Shaping an antibody against a Bacillus glutaredoxin domain

A glutamine sits at the start of a helix in this target, a glutaredoxin domain-containing protein from Bacillus. Its amide can both give and accept hydrogen bonds, making it a polar landmark beside a patch of oily side chains. The binder is an antibody Fv, a pair of heavy-chain and light-chain variable domains.

Target sequence: MKKIITVYGSDNCQFCIMLKIWLEKNGIKYAMKDVNQNDVKIEFQTYNAQGIPLIIIKDLETRTEQKIVGFNEERLKNAIIK

Starting antibody: VH: QVQLQESGPGLVKPSETLSLTCTVSGFSSDVVFRHWVRQAPGKGLEWLGVIAYDLRTKYNTPFTSRLTISVDTSKNQFSLKLSSVTAADTAVYYCARVDDNYNIHWGQGTLVTVSS VL: EIVLTQSPDFQSVTPKEKVTITCRASQSVGNYLHWYQQKPDQSPKLLIKHASTLASGIPSRFSGSGSGTDFTLTINSLEAEDAATYYCQQNLWLPWTFGQGTKLEIK

In silico complex, binder last:
């Protein structure tokens, strides 16, 4: 598995919690970045995302990047596991 | 198609434990958050807590010492226990369910009266 | 905890008139703001989800707008059956929070 997964969110966000549980149950490694921290907030803004959670999936083999806003199990399976 | 129904005793004595069950019917998935909310007579709605699909819980601050939310894995049910009740706990209690499409499904509500 | 403040608390309205109810959040909730109608002895009924999406089976005279912190529920031609209490609710942040309610009566 040659994907790097970064999550921009917060531990008090219902859908961010739902996402974290799903990633962990599926054995998917990810980095959590807290959007309430100043340097993360600046970084998050560069994506021009409509909300949190924001999931960034970097495919190291194809050198591509995919953005997903919000949690949806089927979209995440298709983007990460397929 | 998903339906929620609360059940349990309508009358609970002070100092005892209020116990309610929410039964979920229809097609459903396990990627859900299960919530309890209440509304005292003539008052607004008050969120009590949630149990996540990995069974971790989060309770509203006033209830952290008295509230337990649990899931019965065999019966598609989840439950509320609120200990040491007083008349202030008289309310209509609602269960609610949030799925990964952001749908919120509410139960019909059940009145629980705390009285001698 | 996110405080939702509704305005007005109470409004008496003539049938067929336009009604506007506002909800202001103490912090951004994105579009995770929902509007409910509640009649006596009934559960809350979802009217508008995600700030502006009309829920299934809800008449088109209901509409919602806003994002972030400022939200509006509009009833474009009030009918007698619309007499109820209206609540806004956010579910982005835990705990869930609700507005204090807006009671609409028909003149």
């Amino acid at each position: 598995m040659k994907k790097i997964i970064t999550v921009y969110g917060s531990d008090n966000c219902q859908f961010c919690i739902m996402l974290k549980i799903w990633l962990e149950k599926n054995g998917i490694k990810y980095a959590m970045k807290d959007v309430n921290q100043n340097d993360v907030k600046i970084e998050f803004q560069t994506y021009n995302a409509q909300g949190i959670p924001l999931i960034i999936i970097k495919d190291l083999e194809t050198r591509t990047e995919q953005k997903i806003v919000g949690f949806n199990e089927e979209r995440l399976k298709n983007a990460i596991i397929k | 198609q998903v339906q929620l129904q609360e059940s349990g005793p309508g009358l609970v004595k002070p100092s005892e434990t209020l116990s309610l069950t929410c039964t979920v019917s229809g097609f459903s998935s396990d990627v859900v958050f299960r919530h309890w909310v209440r509304q005292a007579p003539g008052k607004g709605l008050e969120w009590l807590g949630v149990i996540a699909y990995d069974l971790r819980t989060k309770y509203n601050t006033p209830f952290t010492s008295r509230l337990t939310i649990s899931v019965d894995t065999s019966k598609n049910q989840f439950s509320l226990k609120l200990s040491s009740v007083t008349a202030a706990d008289t309310a209509v209690y609602y269960c609610a369910r949030v799925d990964d499409n952001y749908n919120i499904h509410w139960g019909q509500g059940t009145l629980v009266t705390v009285s001698s | 905890e996110i405080v939702l403040t509704q305005s007005p608390d109470f409004q008496s309205v003539t049938p067929k008139e336009k009604v506007t109810i506002t909800c202001r959040a103490s912090q951004s909730v994105g579009n995770y703001l929902h509007w409910y109608q509640q009649k006596p002895d009934q559960s809350p009924k979802l009217l508008i989800k995600h700030a502006s999406t009309l829920a299934s089976g809800i008449p088109s005279r209901f509409s919602g707008s806003g994002s972030g912190t400022d939200f509006t529920l509009t009833i474009n031609s009030l009918e007698a059956e619309d007499a109820a209490t209206y609540y806004c609710q956010q579910n982005l942040w835990l705990p869930w929070t609700f507005g204090q309610g807006t009671k609409l009566e028909i003149k």

Every structure and change in binding described here is computed, not measured. Numbering is sequential along each chain, and residues without a heavy-chain or light-chain label belong to the target.

At the start, that glutamine, Gln14, hydrogen-bonds to heavy-chain His35 and the backbone of the third light-chain binding loop. Both chains touch Phe15, while the heavy chain covers Ile17, Met18, Ile21 and Phe71. Each design mutates the template, meaning the best antibody so far.

Heavy-chain Tyr53 lies against Met18, Ile21 and Lys25, heavy-chain Asn101 hydrogen-bonds to Asn72, and light-chain Leu92 pairs backbones with Gln14. Is heavy-chain Y53R+N101V with light-chain L92V worth making for tighter binding? No, it is predicted to bind far worse. No reliable complex emerges, so the blame cannot be divided among the mutations.

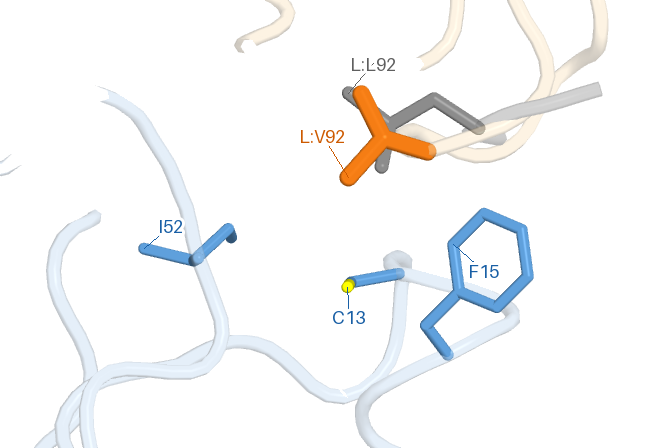
Light-chain L92V near Cys13, Phe15 and Ile52, with the old side chain gray, the new one orange and target residues blue. In every panel, a dashed line is a polar contact in that particular model; only those that persist from model to model count as bonds in the text.

Heavy-chain Lys58 hydrogen-bonds to Asn12. Would heavy-chain K58Y loosen the antibody's grip? No, the predicted grip tightens greatly, and this becomes the template. The tyrosine rests against Ile17, and heavy-chain Asp100 gains a backbone hydrogen bond to Asn72. Covering a hydrophobic side chain probably pays better than a flexible lysine's hydrogen bond, for which water competes.

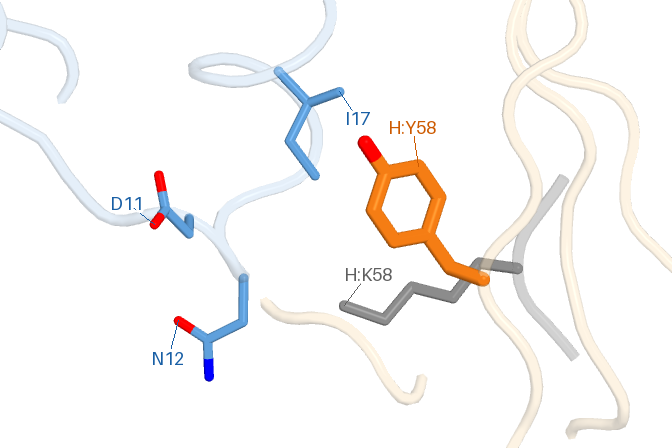
Heavy-chain K58Y with Asp11, Asn12 and Ile17.

Light-chain Leu94 leans on Gln14 and pairs backbones with Asn12. Does light-chain L94S gain or lose affinity? It loses a great deal of predicted affinity, and its placement becomes uncertain. Serine could make the same backbone bond, so the missing bulk beside Gln14 may be the problem.

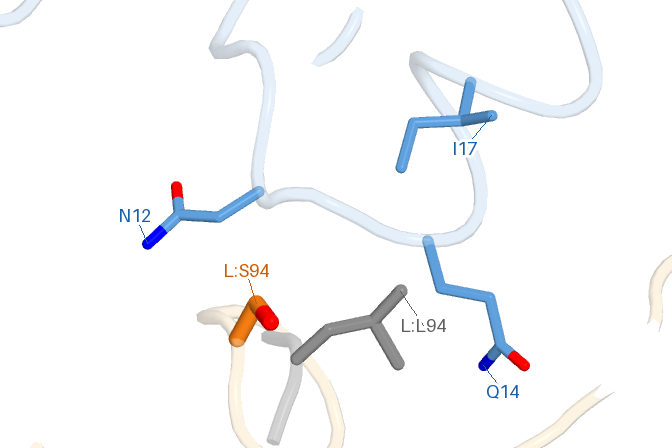
Light-chain L94S, overlaid on the template's pose, with Asn12, Gln14 and Ile17.

Light-chain Asn91 hydrogen-bonds to Gln14 through its backbone. Does light-chain N91T bind more tightly than the template? No, computed binding is much weaker. The Gln14 bond survives, although heavy-chain Asp100 loses its bond to Asn72. These contacts hardly explain so large a drop; perhaps the branched threonine strains the loop.

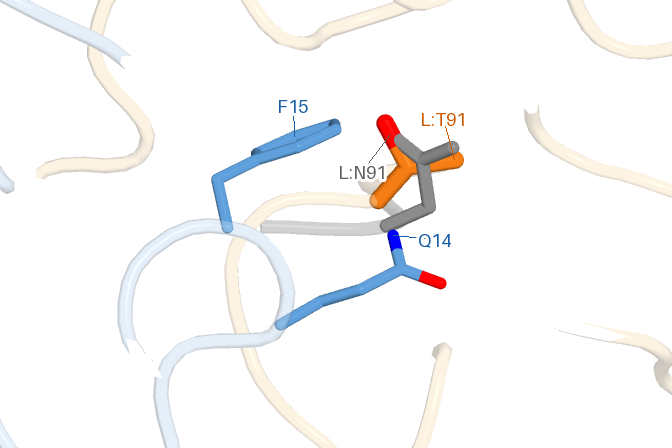
Light-chain N91T beside Gln14 and Phe15.

Heavy-chain Tyr53 and Tyr58 both lie along the target helix, while light-chain Trp96 only grazes Gln14. Does the antibody attach better after heavy-chain Y53R+Y58R with light-chain W96Y? No, it is expected to attach far less well, and no dependable structure results. Charged arginines may suit Ile17 and Ile21 poorly, but neither is tested alone.

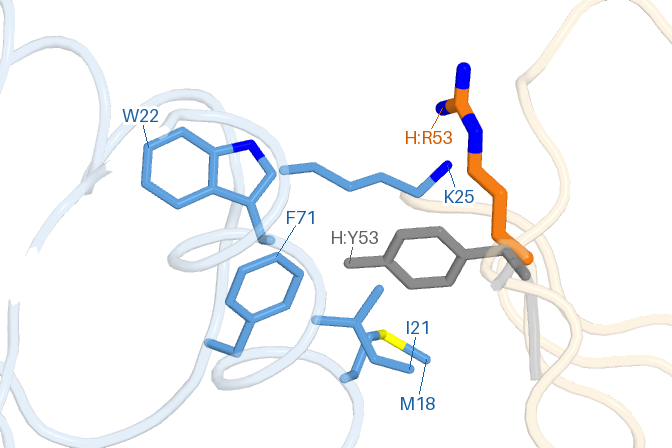
Heavy-chain Y53R, overlaid on the template's pose, with Met18, Ile21, Trp22, Lys25 and Phe71.

Heavy-chain Tyr53 hydrogen-bonds to the backbone of Met18 and Trp22, heavy-chain Asp100 touches Phe71, Asn72 and Glu73, and light-chain Leu94 meets Asn12 and Gln14. Is binding lost with heavy-chain Y53M+D100G and light-chain L94D? Yes, predicted binding declines steeply, leaving no trustworthy pose. Losing the leucine may contribute, as with serine earlier, and glycine could slacken its own loop.

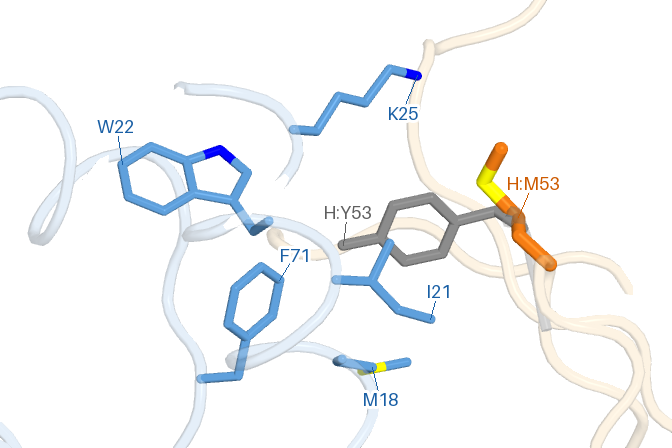
Heavy-chain Y53M with Met18, Ile21, Trp22, Lys25 and Phe71.

Heavy-chain Tyr102 and light-chain Tyr32 both touch Phe15, with heavy-chain Tyr53 farther along the helix. Is heavy-chain Y53F+Y102W with light-chain Y32L worth synthesizing? No, it is predicted to bind much worse. The Phe15 contacts persist and the tryptophan reaches Gly70, but the phenylalanine lacks the hydroxyl that bonded to the helix, and heavy-chain Val31 leaves Met18. No single cause can be separated out.

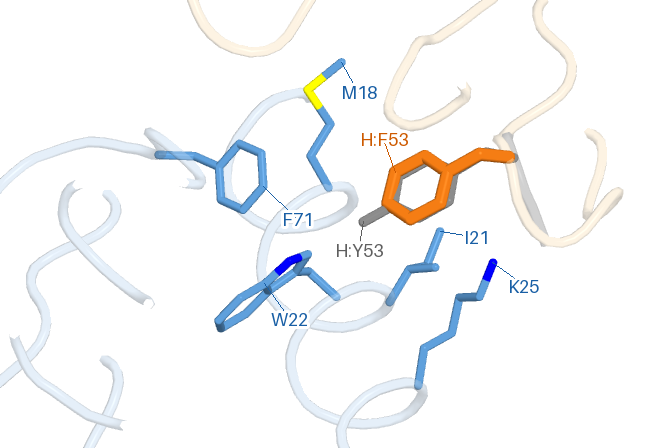
Heavy-chain Y53F with Met18, Ile21, Trp22, Lys25 and Phe71.

Heavy-chain Asp100 touches Phe71 and hydrogen-bonds to Asn72 and Glu73, despite sharing the latter's negative charge. Would heavy-chain D100W lose grip? Yes, the modelled grip loosens sharply. The tryptophan spreads over Met18, Ile21, Trp22 and Phe71, but the hydrogen bonds vanish. Heavy-chain Val31 also loses Met18 and Phe71, and heavy-chain Phe33 loses Ile21. The big ring seems to win its contacts by displacing its neighbours.

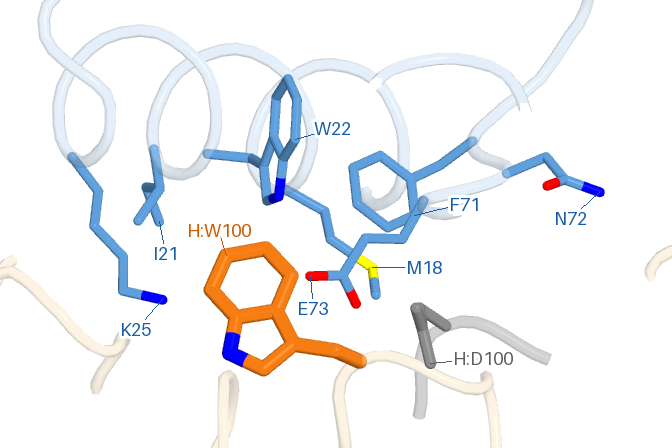
Heavy-chain D100W with Met18, Ile21, Trp22, Phe71, Asn72 and Glu73.

Heavy-chain Arg56 touches Ile21 and forms a salt bridge with Glu24, heavy-chain Asp100 holds the stretch from Phe71 to Glu73, and light-chain Leu92 bonds to Gln14. Does heavy-chain R56Y+D100S with light-chain L92S gain or lose affinity? It loses heavily in the prediction. Tyrosine cannot keep a salt bridge, but without a credible structure the cause stays open.

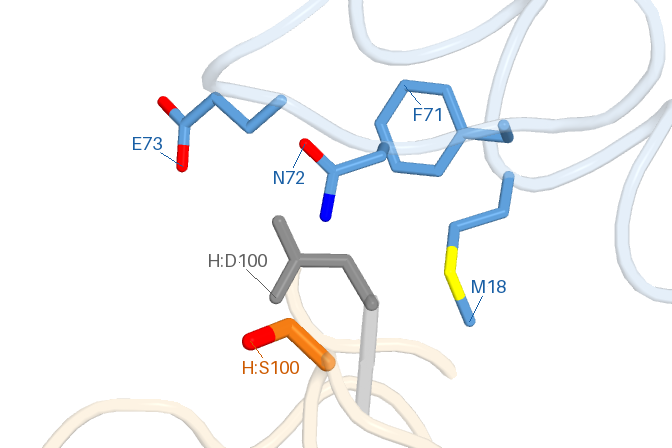
Heavy-chain D100S, overlaid on the template's pose, with Met18, Phe71, Asn72 and Glu73.

Heavy-chain Tyr53 still bonds to the helix backbone and covers Met18, Ile21 and Lys25. Does heavy-chain Y53S bind more tightly? Yes, it is predicted to, and it becomes the template. The serine makes no lasting contact, but heavy-chain Val31 reaches Ile21, and heavy-chain Ser29 and Asp30 hydrogen-bond to Glu73. Some contacts go, including the Glu24 salt bridge. A small residue here may let the first heavy-chain loop settle more comfortably against the target.

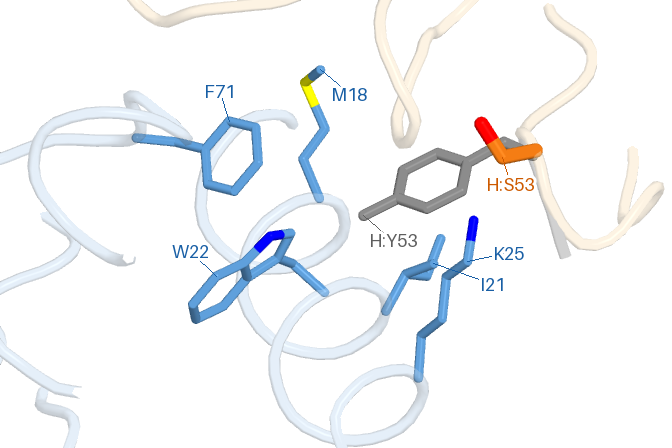
Heavy-chain Y53S with Met18, Ile21, Trp22, Lys25 and Phe71.

Heavy-chain Asp30 now forms a salt bridge with Lys25 and a backbone hydrogen bond to the similarly charged Glu73. Does heavy-chain D30R attach better? No, computed attachment is far poorer, with no clear binding arrangement. Arginine might complement Glu73, but it would turn attraction to Lys25 into repulsion, which plausibly matters more.

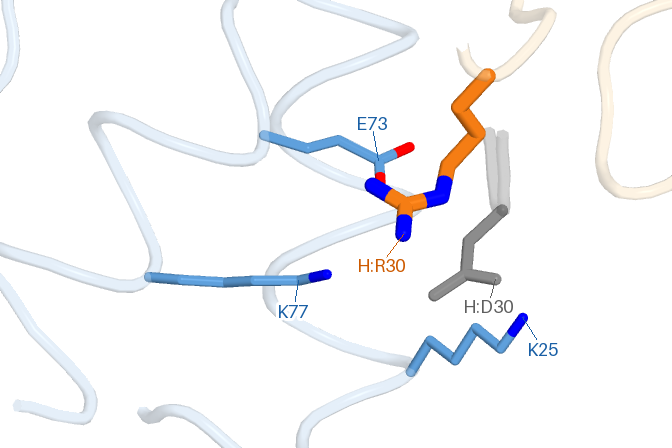
Heavy-chain D30R, overlaid on the template's pose, with Lys25, Glu73 and Lys77.

Heavy-chain Asp99 just brushes Met18 and Phe71, light-chain Asn31 skims Gln50, and light-chain Trp93 covers Ser10, Asn12, Cys13 and Ile52. Is binding lost with heavy-chain D99E and light-chain N31S+W93F? No, predicted binding improves, and all three mutations enter the template. The glutamate and serine remain peripheral, while the phenylalanine keeps every partner but Ser10. The contacts do not explain the gain, which belongs to the set as a whole.

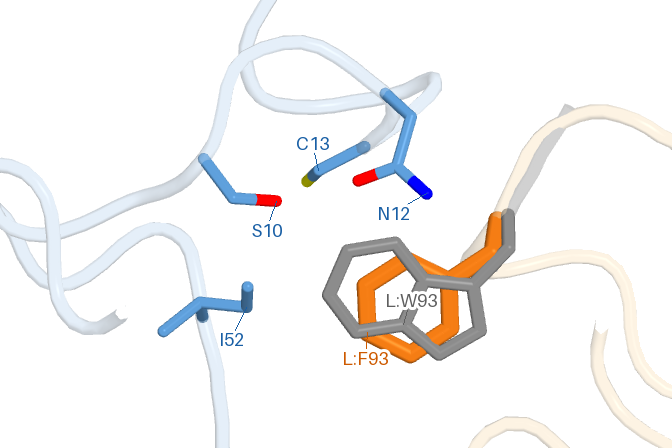
Light-chain W93F with Ser10, Asn12, Cys13 and Ile52.

Heavy-chain Phe33 sits against Gln14, Ile17, Met18 and Ile21. Is heavy-chain F33W worth making? No, it is expected to bind worse. Although light-chain Trp96 gains a hydrogen bond to Gln14, the new ring loses Ile21, and heavy-chain Val31 comes away from Met18, Ile21 and Trp22. The extra bulk probably disturbs a close fit.

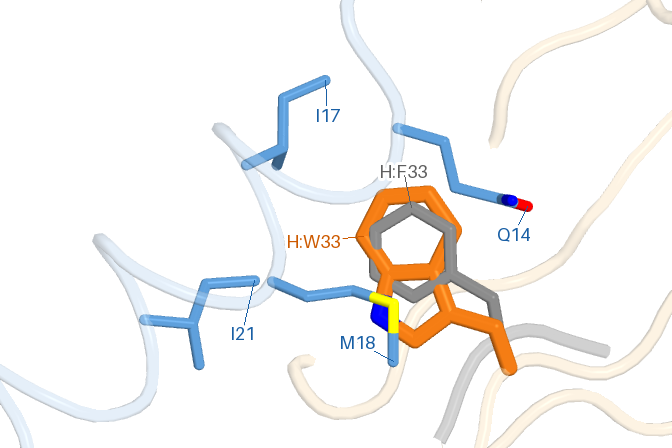
Heavy-chain F33W with Gln14, Ile17, Met18 and Ile21.

Heavy-chain Tyr58 rests on Ile17. Would heavy-chain Y58H lose grip? No, the predicted grip stays about the same, and the template keeps its tyrosine. Histidine only grazes Ile17, so close packing cannot be the whole reason tyrosine beats lysine. Replacing a long, charged side chain with a ring may matter too.

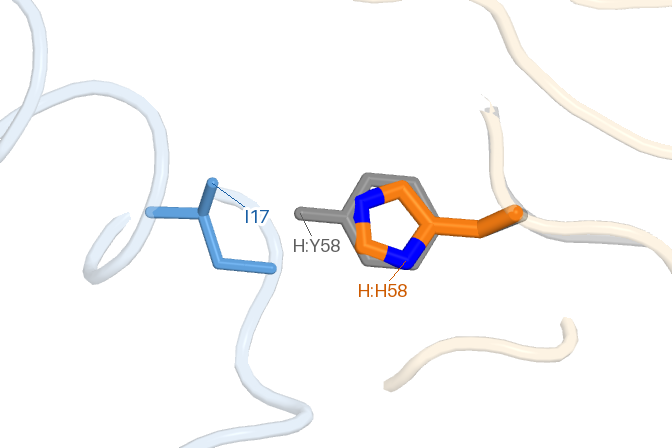
Heavy-chain Y58H beside Ile17.

Heavy-chain Val31 nestles among Met18, Ile21, Trp22 and Phe71, light-chain Asn91 meets Gln14 and Phe15, and light-chain Phe93 covers Asn12, Cys13 and Ile52. Does heavy-chain V31W with light-chain N91W+F93Y bind more tightly? No, computed binding is essentially unchanged, so the template stands. Heavy-chain Trp31 gives up Met18 and extends over Lys25 and Glu73, while both light-chain positions keep their partners. The mutations may each be neutral, or they may cancel.

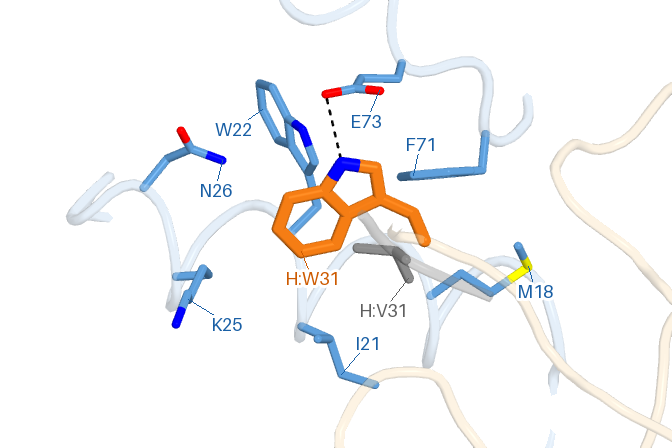
Heavy-chain V31W with Met18, Ile21, Trp22, Lys25, Phe71 and Glu73.

Heavy-chain Phe33 spans the helix face, heavy-chain Asn101 now touches Phe15 and Gly70 and bonds to the Phe71 backbone, and light-chain Leu94 meets Asn12 and Gln14. Does heavy-chain F33T+N101Y with light-chain L94Y attach better? No, it is predicted to attach less well. Heavy-chain Thr33 and light-chain Tyr94 add hydrogen bonds to Gln14, but the threonine misses Ile17 and Ile21, and heavy-chain Tyr101 drops the Phe71 backbone bonds. The new polar contacts apparently fail to repay those losses.

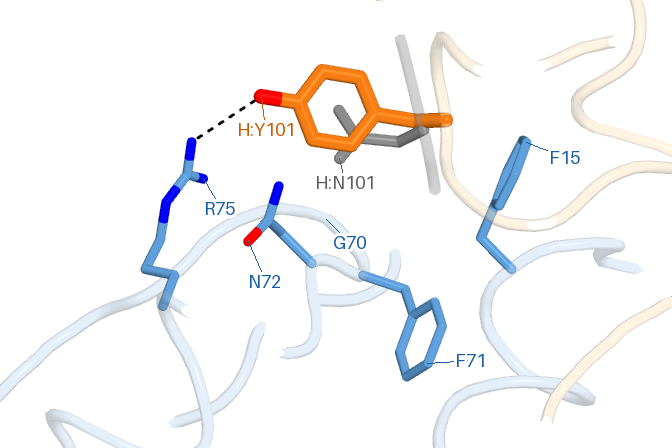
Heavy-chain N101Y with Phe15, Gly70, Phe71, Asn72 and Arg75.

Heavy-chain F33Y adds just a hydroxyl to the ring touching Gln14, Ile17, Met18 and Ile21. Is binding lost? Yes, predicted binding falls a long way. The ring loses Ile21 and heavy-chain Tyr58 loses Ile17, though light-chain Trp96 gains a bond to Gln14. Every replacement tried here forfeits Ile21, suggesting that phenylalanine's size and nonpolar edge suit this spot.

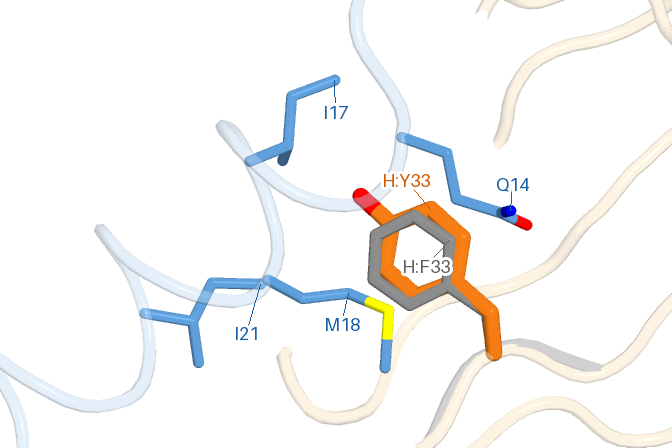
Heavy-chain F33Y with Gln14, Ile17, Met18 and Ile21.

Heavy-chain Ser29 makes only glancing contact with Glu73 in this template. Is heavy-chain S29H worth synthesizing? Probably not, since predicted binding looks unchanged, and the serine stays. Histidine does lean on Glu73, but such a contact at the rim likely adds little.

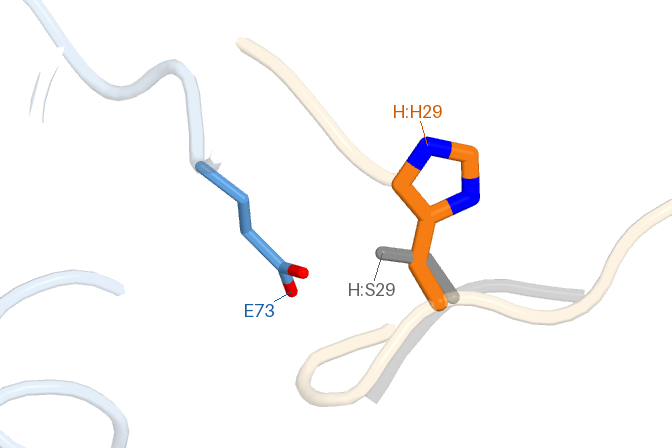
Heavy-chain S29H beside Glu73.

The best design overall carries heavy-chain Y53S+K58Y+D99E and light-chain N31S+W93F. It is predicted to bind far better than the starting antibody, and its interface is modelled with confidence.

Final antibody: VH: QVQLQESGPGLVKPSETLSLTCTVSGFSSDVVFRHWVRQAPGKGLEWLGVIASDLRTYYNTPFTSRLTISVDTSKNQFSLKLSSVTAADTAVYYCARVEDNYNIHWGQGTLVTVSS VL: EIVLTQSPDFQSVTPKEKVTITCRASQSVGSYLHWYQQKPDQSPKLLIKHASTLASGIPSRFSGSGSGTDFTLTINSLEAEDAATYYCQQNLFLPWTFGQGTKLEIK

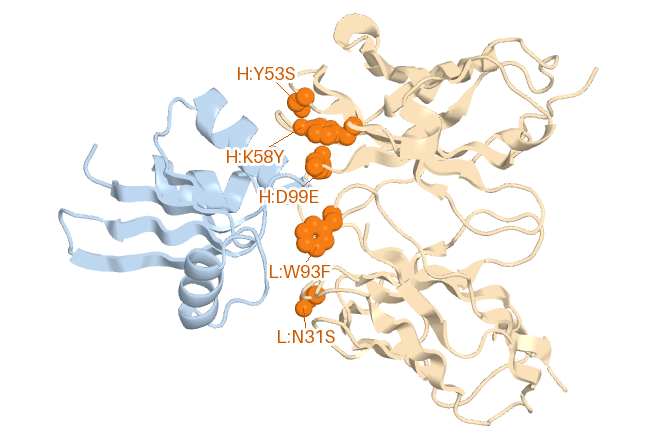
The whole final complex, with the target pale blue, the antibody pale orange and the side chains that differ from the start as orange spheres.

The predictions favor a binder that surrounds Gln14 with hydrogen-bond partners and covers the neighbouring hydrophobic surface without crowding it. Heavy-chain His35 and the backbone of light-chain Asn91, Leu92 and Leu94 hold Gln14 and Asn12, with an aromatic ring at light-chain position 93 over Cys13 and Ile52. Light-chain Tyr32 and heavy-chain Asn101 meet Phe15, and that asparagine also bonds to the Phe71 backbone. Along the helix, the preferred heavy chain has phenylalanine at 33, a hydrophobic residue at 31, a small serine at 53, and tyrosine or histidine at 58.

The same predictions argue against enlarging heavy-chain Phe33 or making it polar, putting tryptophan at heavy-chain position 100, or reversing the charge of heavy-chain Asp30. They also disfavor threonine at light-chain position 91 and serine at light-chain position 94. On this surface, a side chain is best judged both by what it touches and by what it lets its neighbours touch.